An arginine on a loop of PemK, a bacterial growth inhibitor, marks the site studied here. It lies between a helix bearing more arginines and a nonpolar patch of strand and loop residues. The binder is a nanobody, and both chains are numbered sequentially, without an antibody numbering scheme. All structures and binding changes below come from computation, not experiment.

Target sequence: MNRGQLLIAVLSGDFGKPRPAVLVQSSALFDAESLLICPMTSEVETASRFRPLIHPTALNGLQEPSVIMTEKVTAVPRRRCRERIGELTPEQIEDLDTALMFVLGLD

Starting nanobody: QVQLQESGGGLVQAGGSLRLSCAASGSITDDNWVGWYRQAPGKQREFVAISLGDSPYYAGSVKGRFTISRDNAKNTVYLQMNSLEPEDTAVYYCNVVKGTDDYWGQGTQVTVSA

The two are predicted to dock like this:
């Protein structure tokens, strides 16, 4: 498992609706029963400084333009995550990192 | 331990339909992910459809044409495949996840002729 991979996840409060999510945890947390993820949405009109717009690529496996909701970074039980559909490009990881630093007040 | 056996594959002309079945030797509940995956010759295995409870997620290439379903009372997972295309030719594998354990069938061949 690597940071920037996209998984299909079902978050609490989003009962039974699988959606793409991006893995944001360090590899040092490899053993956790939970995964630290940011969910994604196709509501691209909500794109912002903390919601990067990600276009589909062959590498990332997205079916449609989506935004990463970095303000909703959360831990999800591993059992609620399923298929790895792809991974972000290096440029998309830079956008993710910039957004996370802003959301977490690290910039 | 759960054993899975796929059936319903075969040869079909483009535009046709097939229904795959996956019989499980143990119980399937709404807390278990179920899925269908496929592998064409010379390619990596790719997901086709996955579901948790009644909520499915489909690969973009099959969305609108394929439907995953399950009958927990019969311990069976299904894949209805409509409007088949030659690009759908592959070995199709059933998957059930119980806890942290993945269970896989042996696969069933689907061949779509032009």
């Amino acid at each position: 498992m690597n940071r920037g991979q996209l998984l299909i996840a079902v978050l609490s409060g989003d009962f039974g609706k699988p959606r793409p999510a991006v893995l944001v945890q360090s590899s040092a947390l490899f053993d956790a029963e939970s995964l630290l993820i940011c969910p994604m949405t196709s509501e691209v009109e909500t794109a912002s400084r903390f919601r990067p717009l990600i276009h589909p690529t062959a590498l990332n496996g997205l079916q449609e333009p989506s935004v990463i909701m970095t303000e909703k970074v959360t831990a999800v039980p591993r059992r609620r995550c399923r298929e790895r559909i792809g991974e972000l490009t290096p440029e998309q990881i830079e956008d993710l990192d910039t957004a996370l630093m802003f959301v977490l007040g690290l910039d | 331990q759960v054993q899975l056996q796929e059936s319903g594959g075969g040869l079909v002309q483009a535009g046709g339909s097939l229904r795959l079945s996956c019989a499980a030797s143990g119980s399937i509940t709404d807390d278990n992910w179920v899925g269908w995956y496929r592998q064409a010759p010379g390619k990596q295995r790719e997901f086709v459809a996955i579901s948790l409870g009644d909520s499915p997620y489909y690969a973009g290439s099959v969305k609108g044409r394929f439907t995953i379903s399950r009958d927990n009372a019969k311990n069976t997972v299904y894949l209805q495949m409509n409007s088949l295309e030659p690009e759908d030719t592959a070995v199709y594998y059933c998957n059930v996840v119980k806890g942290t354990d993945d269970y896989w069938g042996q696969g069933t061949q689907v061949t779509v002729s032009a």

That arginine is the target's R82. At the start it meets the binder's CDR3 through a salt bridge with D102, a hydrogen bond with N95 and packing with V97. The binder's W33, I50, L52, S55 and Y57 cover the target's nonpolar patch of I8, V10, P18 and P20, while framework residues Y37 and F47 meet the target's E83. All substitutions are in the binder.

## Mutant 1

S55F with A59I, both in CDR2, is expected to help. S55 hydrogen-bonds to the backbone of the target's G16 and rests on P18. The phenylalanine gives up that bond but spreads along the target loop from F15 to P18, and the binder's I50 gains contact with E83. Position 59 only grazes the target's Q63 before and after, so the broad ring is the likelier contributor, though it is not tested alone. This mutant becomes the running best.

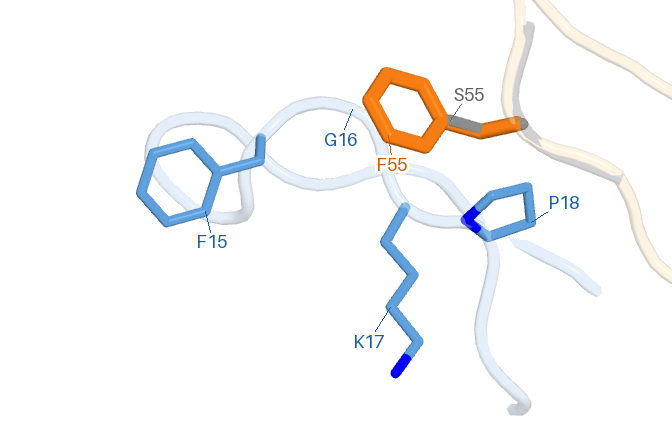
S55F beside the target's F15, G16, K17 and P18, with the old side chain gray, the new one orange and target residues blue. Only one of the repeated predictions is pictured each time, with dashes for its possible hydrogen bonds; a bond that most other predictions lack is treated as absent in the text.

## Mutant 2

L52G, Y58S and D102N bring a large predicted loss, and the binder has no reliable placement. In the running best, L52 covers the target's V10, Y58 bonds through its backbone to Q63, and D102 pairs with R82. Glycine removes a nonpolar side chain and asparagine removes a charge, either of which could matter. The mutant is dropped.

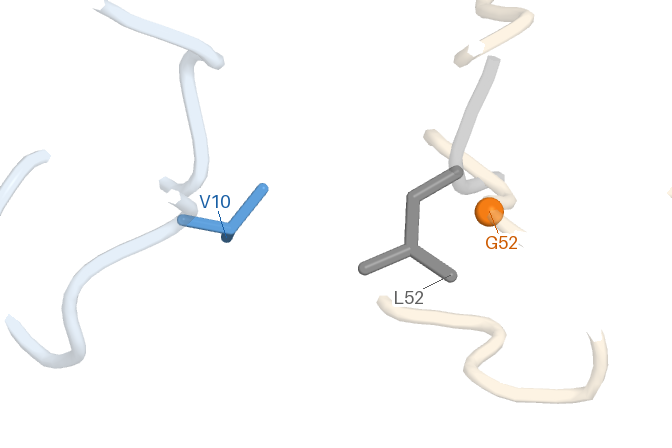
L52G with the target's V10.

## Mutant 3

With F55V, Y58F and I59V, predicted affinity falls. V55 still touches the target's K17 and P18 but no longer reaches F15 or G16. The backbone bond from position 58 to Q63 survives, and position 59 stays marginal. Reduced coverage of the loop is the most plausible cause, and the running best keeps F55.

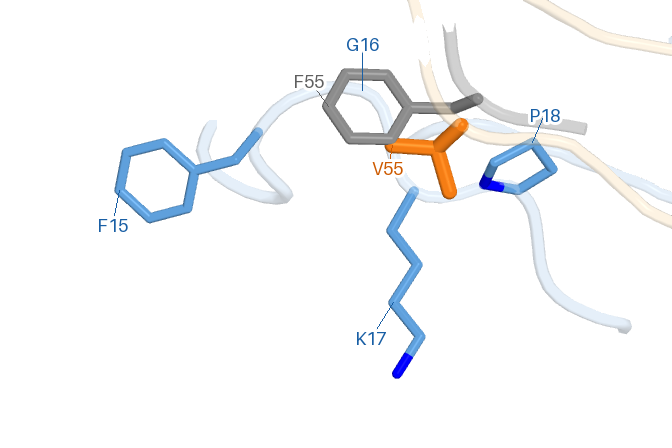
F55V against the target's F15, G16, K17 and P18.

## Mutant 4

W33M with F55H is predicted to be strongly deleterious, leaving no dependable pose. W33, in CDR1, lies against the target's V10, P18, R80 and R82 and hydrogen-bonds to the backbone of R79. Methionine offers neither the flat ring nor its NH donor, while histidine makes position 55 smaller and more polar. Neither is kept.

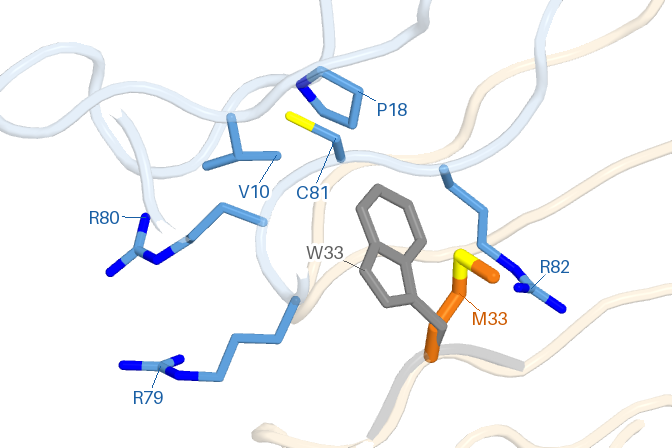
W33M, overlaid on the earlier pose, with the target's V10, P18 and R79 to R82.

## Mutant 5

V34M, I59A and D102S are expected to hurt badly, and the complex cannot be modelled with confidence. V34 has no steady target contact and I59 hardly any, so the clearest casualty is the salt bridge from D102 to the target's R82. A bulkier residue at 34 might also disturb the nanobody's core. The running best stands.

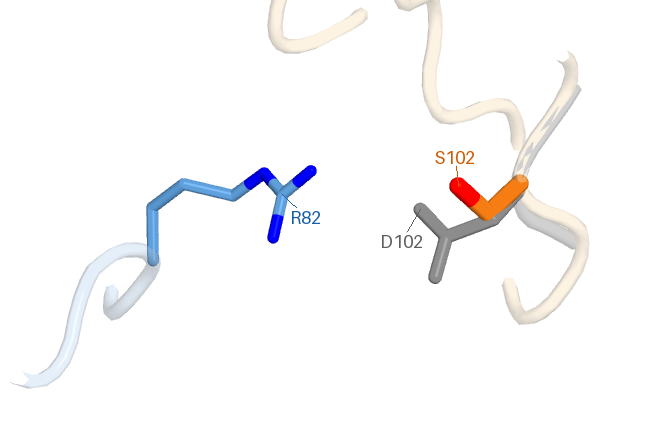
D102S with the target's R82.

## Mutant 6

For the CDR2 pair I50M and L52F, predicted affinity falls sharply. M50 touches the same target residues as isoleucine: I8, R82 and E83. F52 keeps V10 and adds P18, while the binder's F55 loses F15. These small shifts do not explain so large a loss. The pair is set aside.

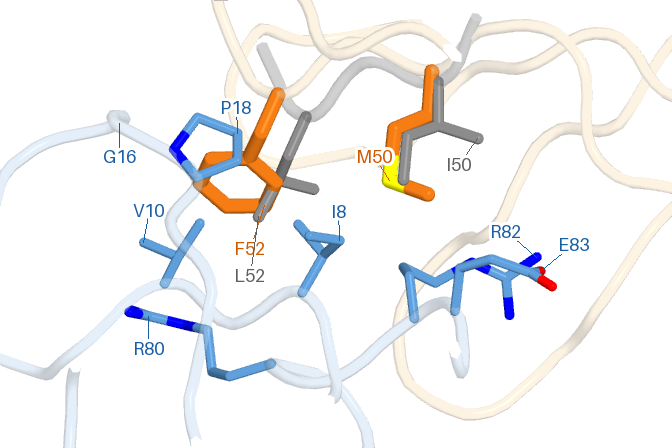
I50M and L52F among the target's I8, V10, P18, R82 and E83.

## Mutant 7

I50V with F55L is predicted to be very harmful, and no trustworthy pose emerges. Both substitutions keep nonpolar character but reduce size, one against the target's I8, R82 and E83, the other along its F15 to P18 loop. Hydrophobicity alone may be insufficient without the matching shape. I50 and F55 stay.

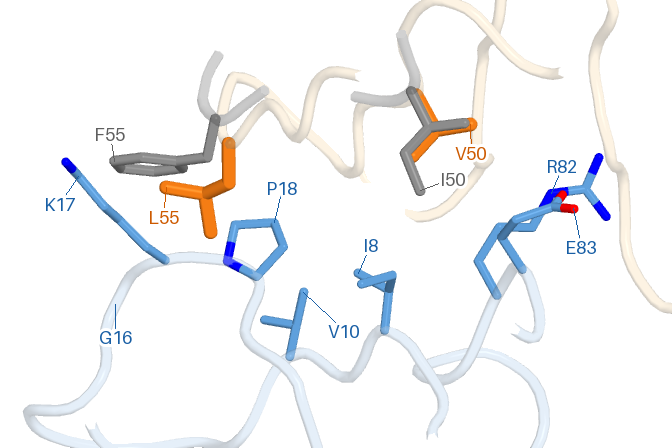
F55L and I50V near the target's I8, K17, P18, R82 and E83.

## Mutant 8

W33Q and I50R give a large predicted loss, with the binder's position uncertain. Polar side chains replace residues that covered the target's I8, V10 and P18. R50 would also bring positive charge close to the target's R82, probably a poor match despite the nearby E83. Both are discarded.

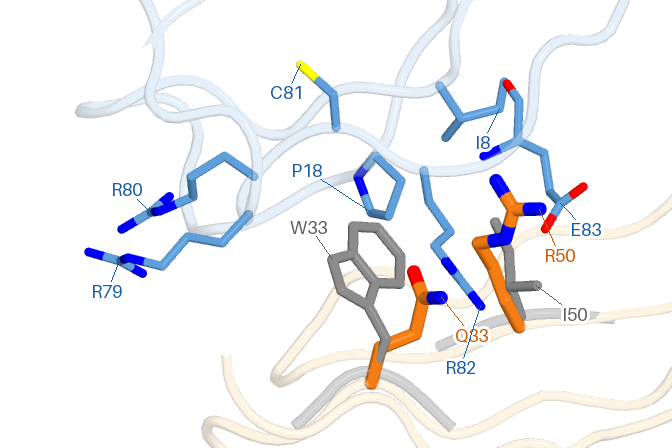
W33Q and I50R, overlaid on the earlier pose, with the target's I8, P18 and R79 to E83.

## Mutant 9

L52F with G99E is predicted to be beneficial. F52 retains the contact with the target's V10 and extends to R80, whose long side chain suits an aromatic neighbor. In CDR3, G99 had no steady contact; E99 just brushes R79 and may add general attraction to the basic helix.

L52F also appeared in mutant 6, so that loss probably reflects I50M or the combination. This mutant becomes the running best, with the binder's F55 now resting on F15 and K17, and its Y57 on I8 and P20.

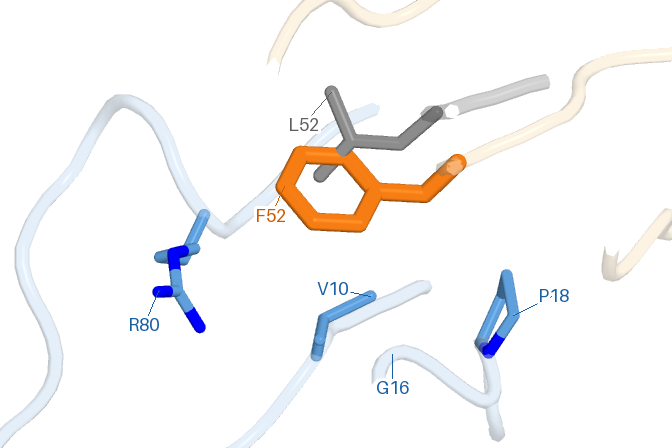
L52F with the target's V10, G16, P18 and R80.

## Mutant 10

Predicted affinity drops steeply with F55L, Y57H and D102Y, and the binding geometry is unresolved. The substitutions shrink the side chains covering the target's F15, K17, I8 and P20, and remove the charge paired with R82. Their effects cannot be separated, and none is carried forward.

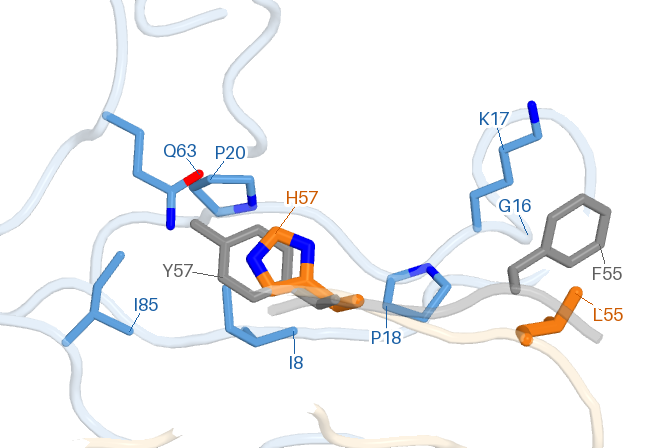
Y57H and F55L near the target's I8, K17, P18 and P20.

## Mutant 11

I50T, F55I and Y57G are expected to hurt severely, yielding no convincing complex. I50 and Y57 both contact the target's I8; threonine is smaller and more polar, and glycine has no side chain to offer. With the ring at 55 also gone, much of the nonpolar patch would presumably be left uncovered. The running best is unchanged.

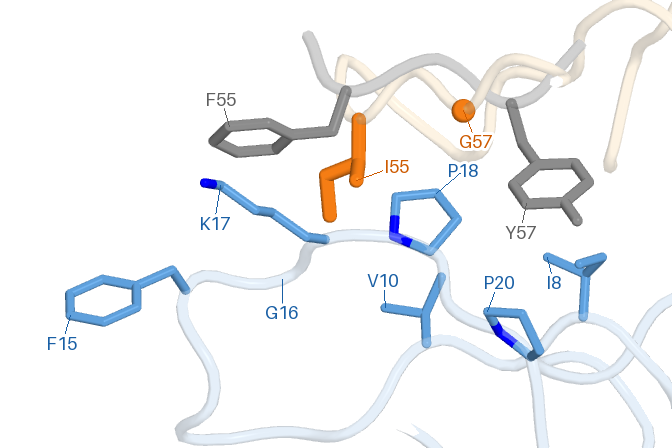
F55I and Y57G near the target's I8, F15, K17, P18 and P20.

## Mutant 12

The combination I50Y, F55W and N95Y is predicted to be highly deleterious, and its pose is unreliable. Every side chain grows. I50 and N95 both adjoin the target's R82, so tyrosines could crowd that arginine and disrupt its hydrogen bond with position 95. The substitutions are not retained.

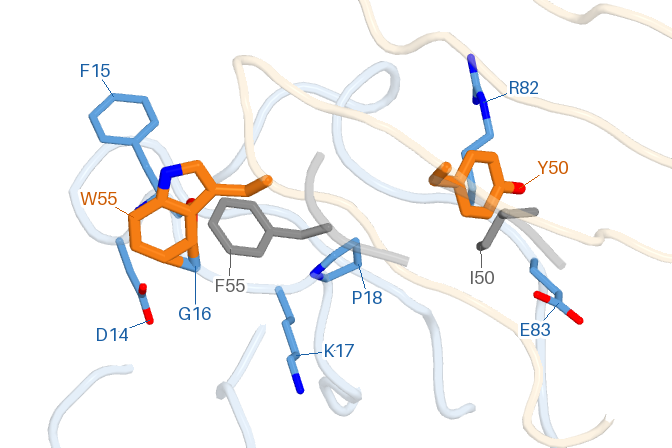
F55W and I50Y with the target's D14 to P18, R82 and E83.

## Mutant 13

W33Y with Y57L produces a large predicted loss and no well-defined placement. Tyrosine is aromatic and can donate a hydrogen bond, but its geometry may not reproduce tryptophan's bond to the target's R79 backbone. Leucine meanwhile removes the ring over I8 and P20. Either could be responsible, and both original residues remain.

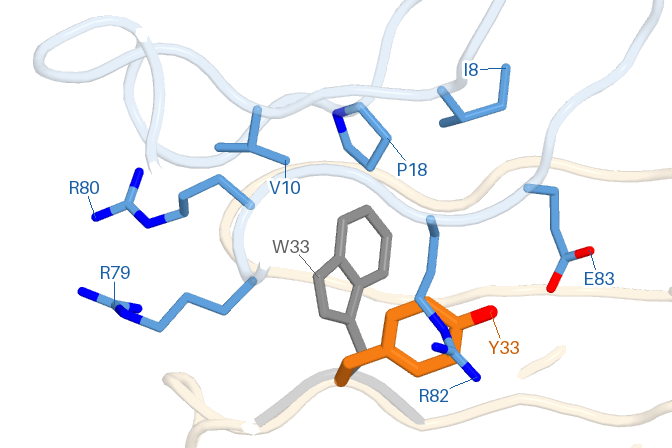
W33Y, overlaid on the earlier pose, with the target's V10, P18, R79, R80 and R82.

## Mutant 14

F55W, N95E and V97E are predicted to be very harmful, and the binder docks differently. W55 leaves the target's F15 and K17 for I8, Q63 and I85. Positions 95 and 97 leave R82: E95 pairs with K17, and E97 with K17 and R19. These new salt bridges apparently do not compensate for the original arrangement, so the running best holds.

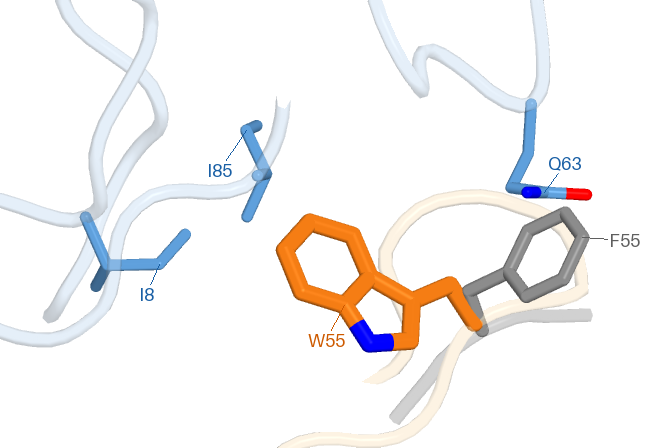
F55W with the target's I8, Q63 and I85, the earlier binder overlaid on this mutant's pose.

## Mutant 15

With V97E, T100S and D101N, all in CDR3, predicted affinity rises. V97 made only a glancing contact with the target's R82; E97 lies against it and forms a salt bridge with R79. The binder's D31 also gains a salt bridge and a backbone hydrogen bond with R79. S100 merely skims R79, and position 101 still has no steady contact.

Charge pairing with the basic helix is the likely benefit, although V97E is not isolated. Its presence in mutant 14 suggests that its value depends on the accompanying residues and pose. This mutant becomes the running best.

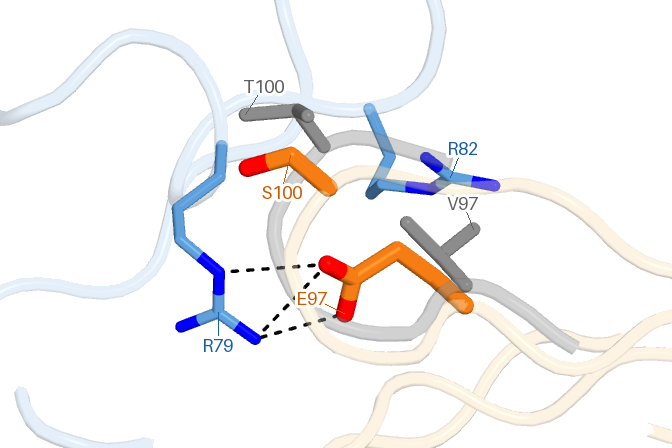
V97E and T100S with the target's R79 and R82.

## Mutant 16

W33F with S100Q is expected to hurt greatly, and the pose becomes uncertain. S100 is peripheral, making W33F the stronger suspect. Phenylalanine is smaller than tryptophan and cannot donate the hydrogen bond to the target's R79 backbone. The mutant is not kept.

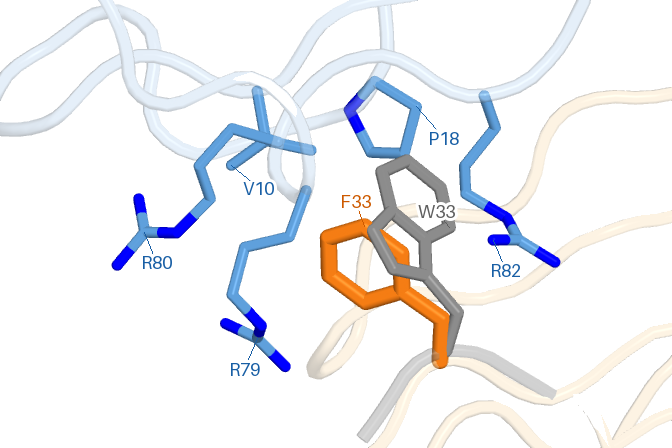
W33F, overlaid on the earlier pose, with the target's V10, P18, R79, R80 and R82.

## Mutant 17

D31I and E97T lead to a large predicted loss. D31, in CDR1, forms salt bridges with the target's R79 and R80 and a backbone bond to R79, whereas I31 makes no steady contact. T97 loses the R79 salt bridge and scarcely reaches R82. The binder's Y37 gains a hydrogen bond to R82, apparently too little to replace the charge pairs. The running best keeps both acids.

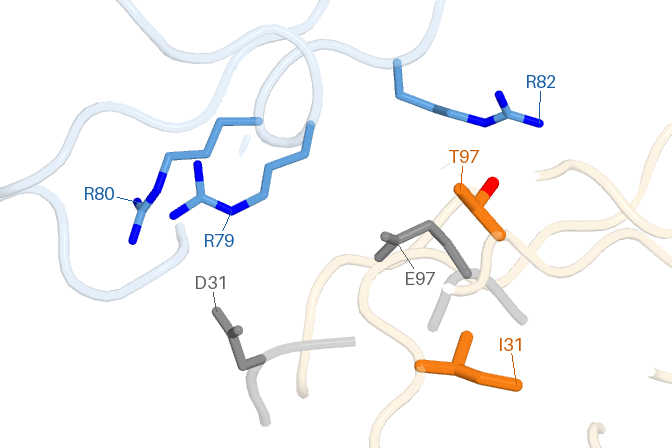
E97T and D31I with the target's R79, R80 and R82.

## Mutant 18

D30S, I59A and S100D are predicted to be neutral. Position 30 stays out of steady contact, while 59 and 100 still only graze the target's Q63 and R79. The binder's F47 loses contact with I85 at no evident cost. The result suggests that these edge positions are tolerant, and that I59A was not the main problem in mutant 5. The running best stays.

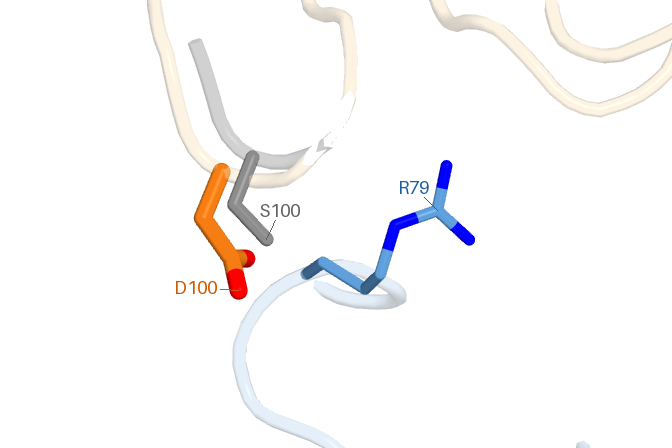
S100D with the target's R79.

## The resulting design

Mutant 15 is the best overall, carrying L52F, S55F, A59I, V97E, G99E, T100S and D101N. Its modelled interface is confident, and its predicted binding is far better than that of the starting nanobody.

Final sequence: QVQLQESGGGLVQAGGSLRLSCAASGSITDDNWVGWYRQAPGKQREFVAISFGDFPYYIGSVKGRFTISRDNAKNTVYLQMNSLEPEDTAVYYCNVEKESNDYWGQGTQVTVSA

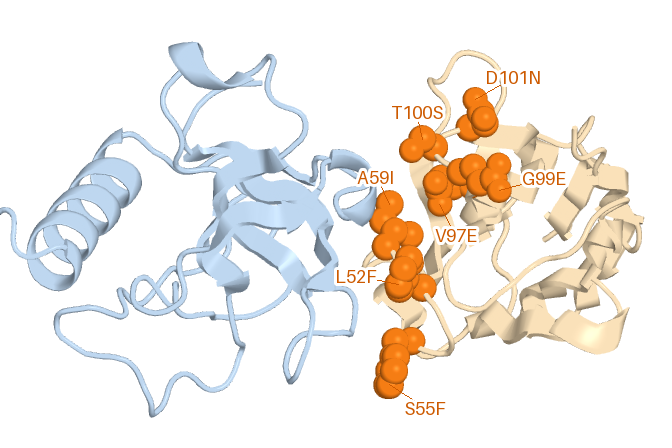
The final complex, with the target pale blue, the binder pale orange and side chains that differ from the start as orange spheres.

## What the target wants

The predictions favor acids around the target's arginines: D31 facing R79 and R80, E97 facing R79, and D102 facing R82, with neutral N95 hydrogen-bonding to R82. They also favor tryptophan at 33, which spans the nonpolar patch and the arginines while bonding to the R79 backbone.

In CDR2, the preferred pattern is isoleucine at 50 against the target's I8 and E83, phenylalanine at 52 against V10 and R80, phenylalanine at 55 against K17, and tyrosine at 57 over I8 and P20. The binder's Y37 and F47 at E83 and its position 58 backbone at Q63 complete the interface. Positions 30, 59 and 100 appear more forgiving.

The predictions argue against removing the paired acids, crowding R82, or replacing W33, I50, F55 or Y57, even with similar side chains. Because substitutions always came in groups, these preferences are inferences from recurring patterns and modelled contacts.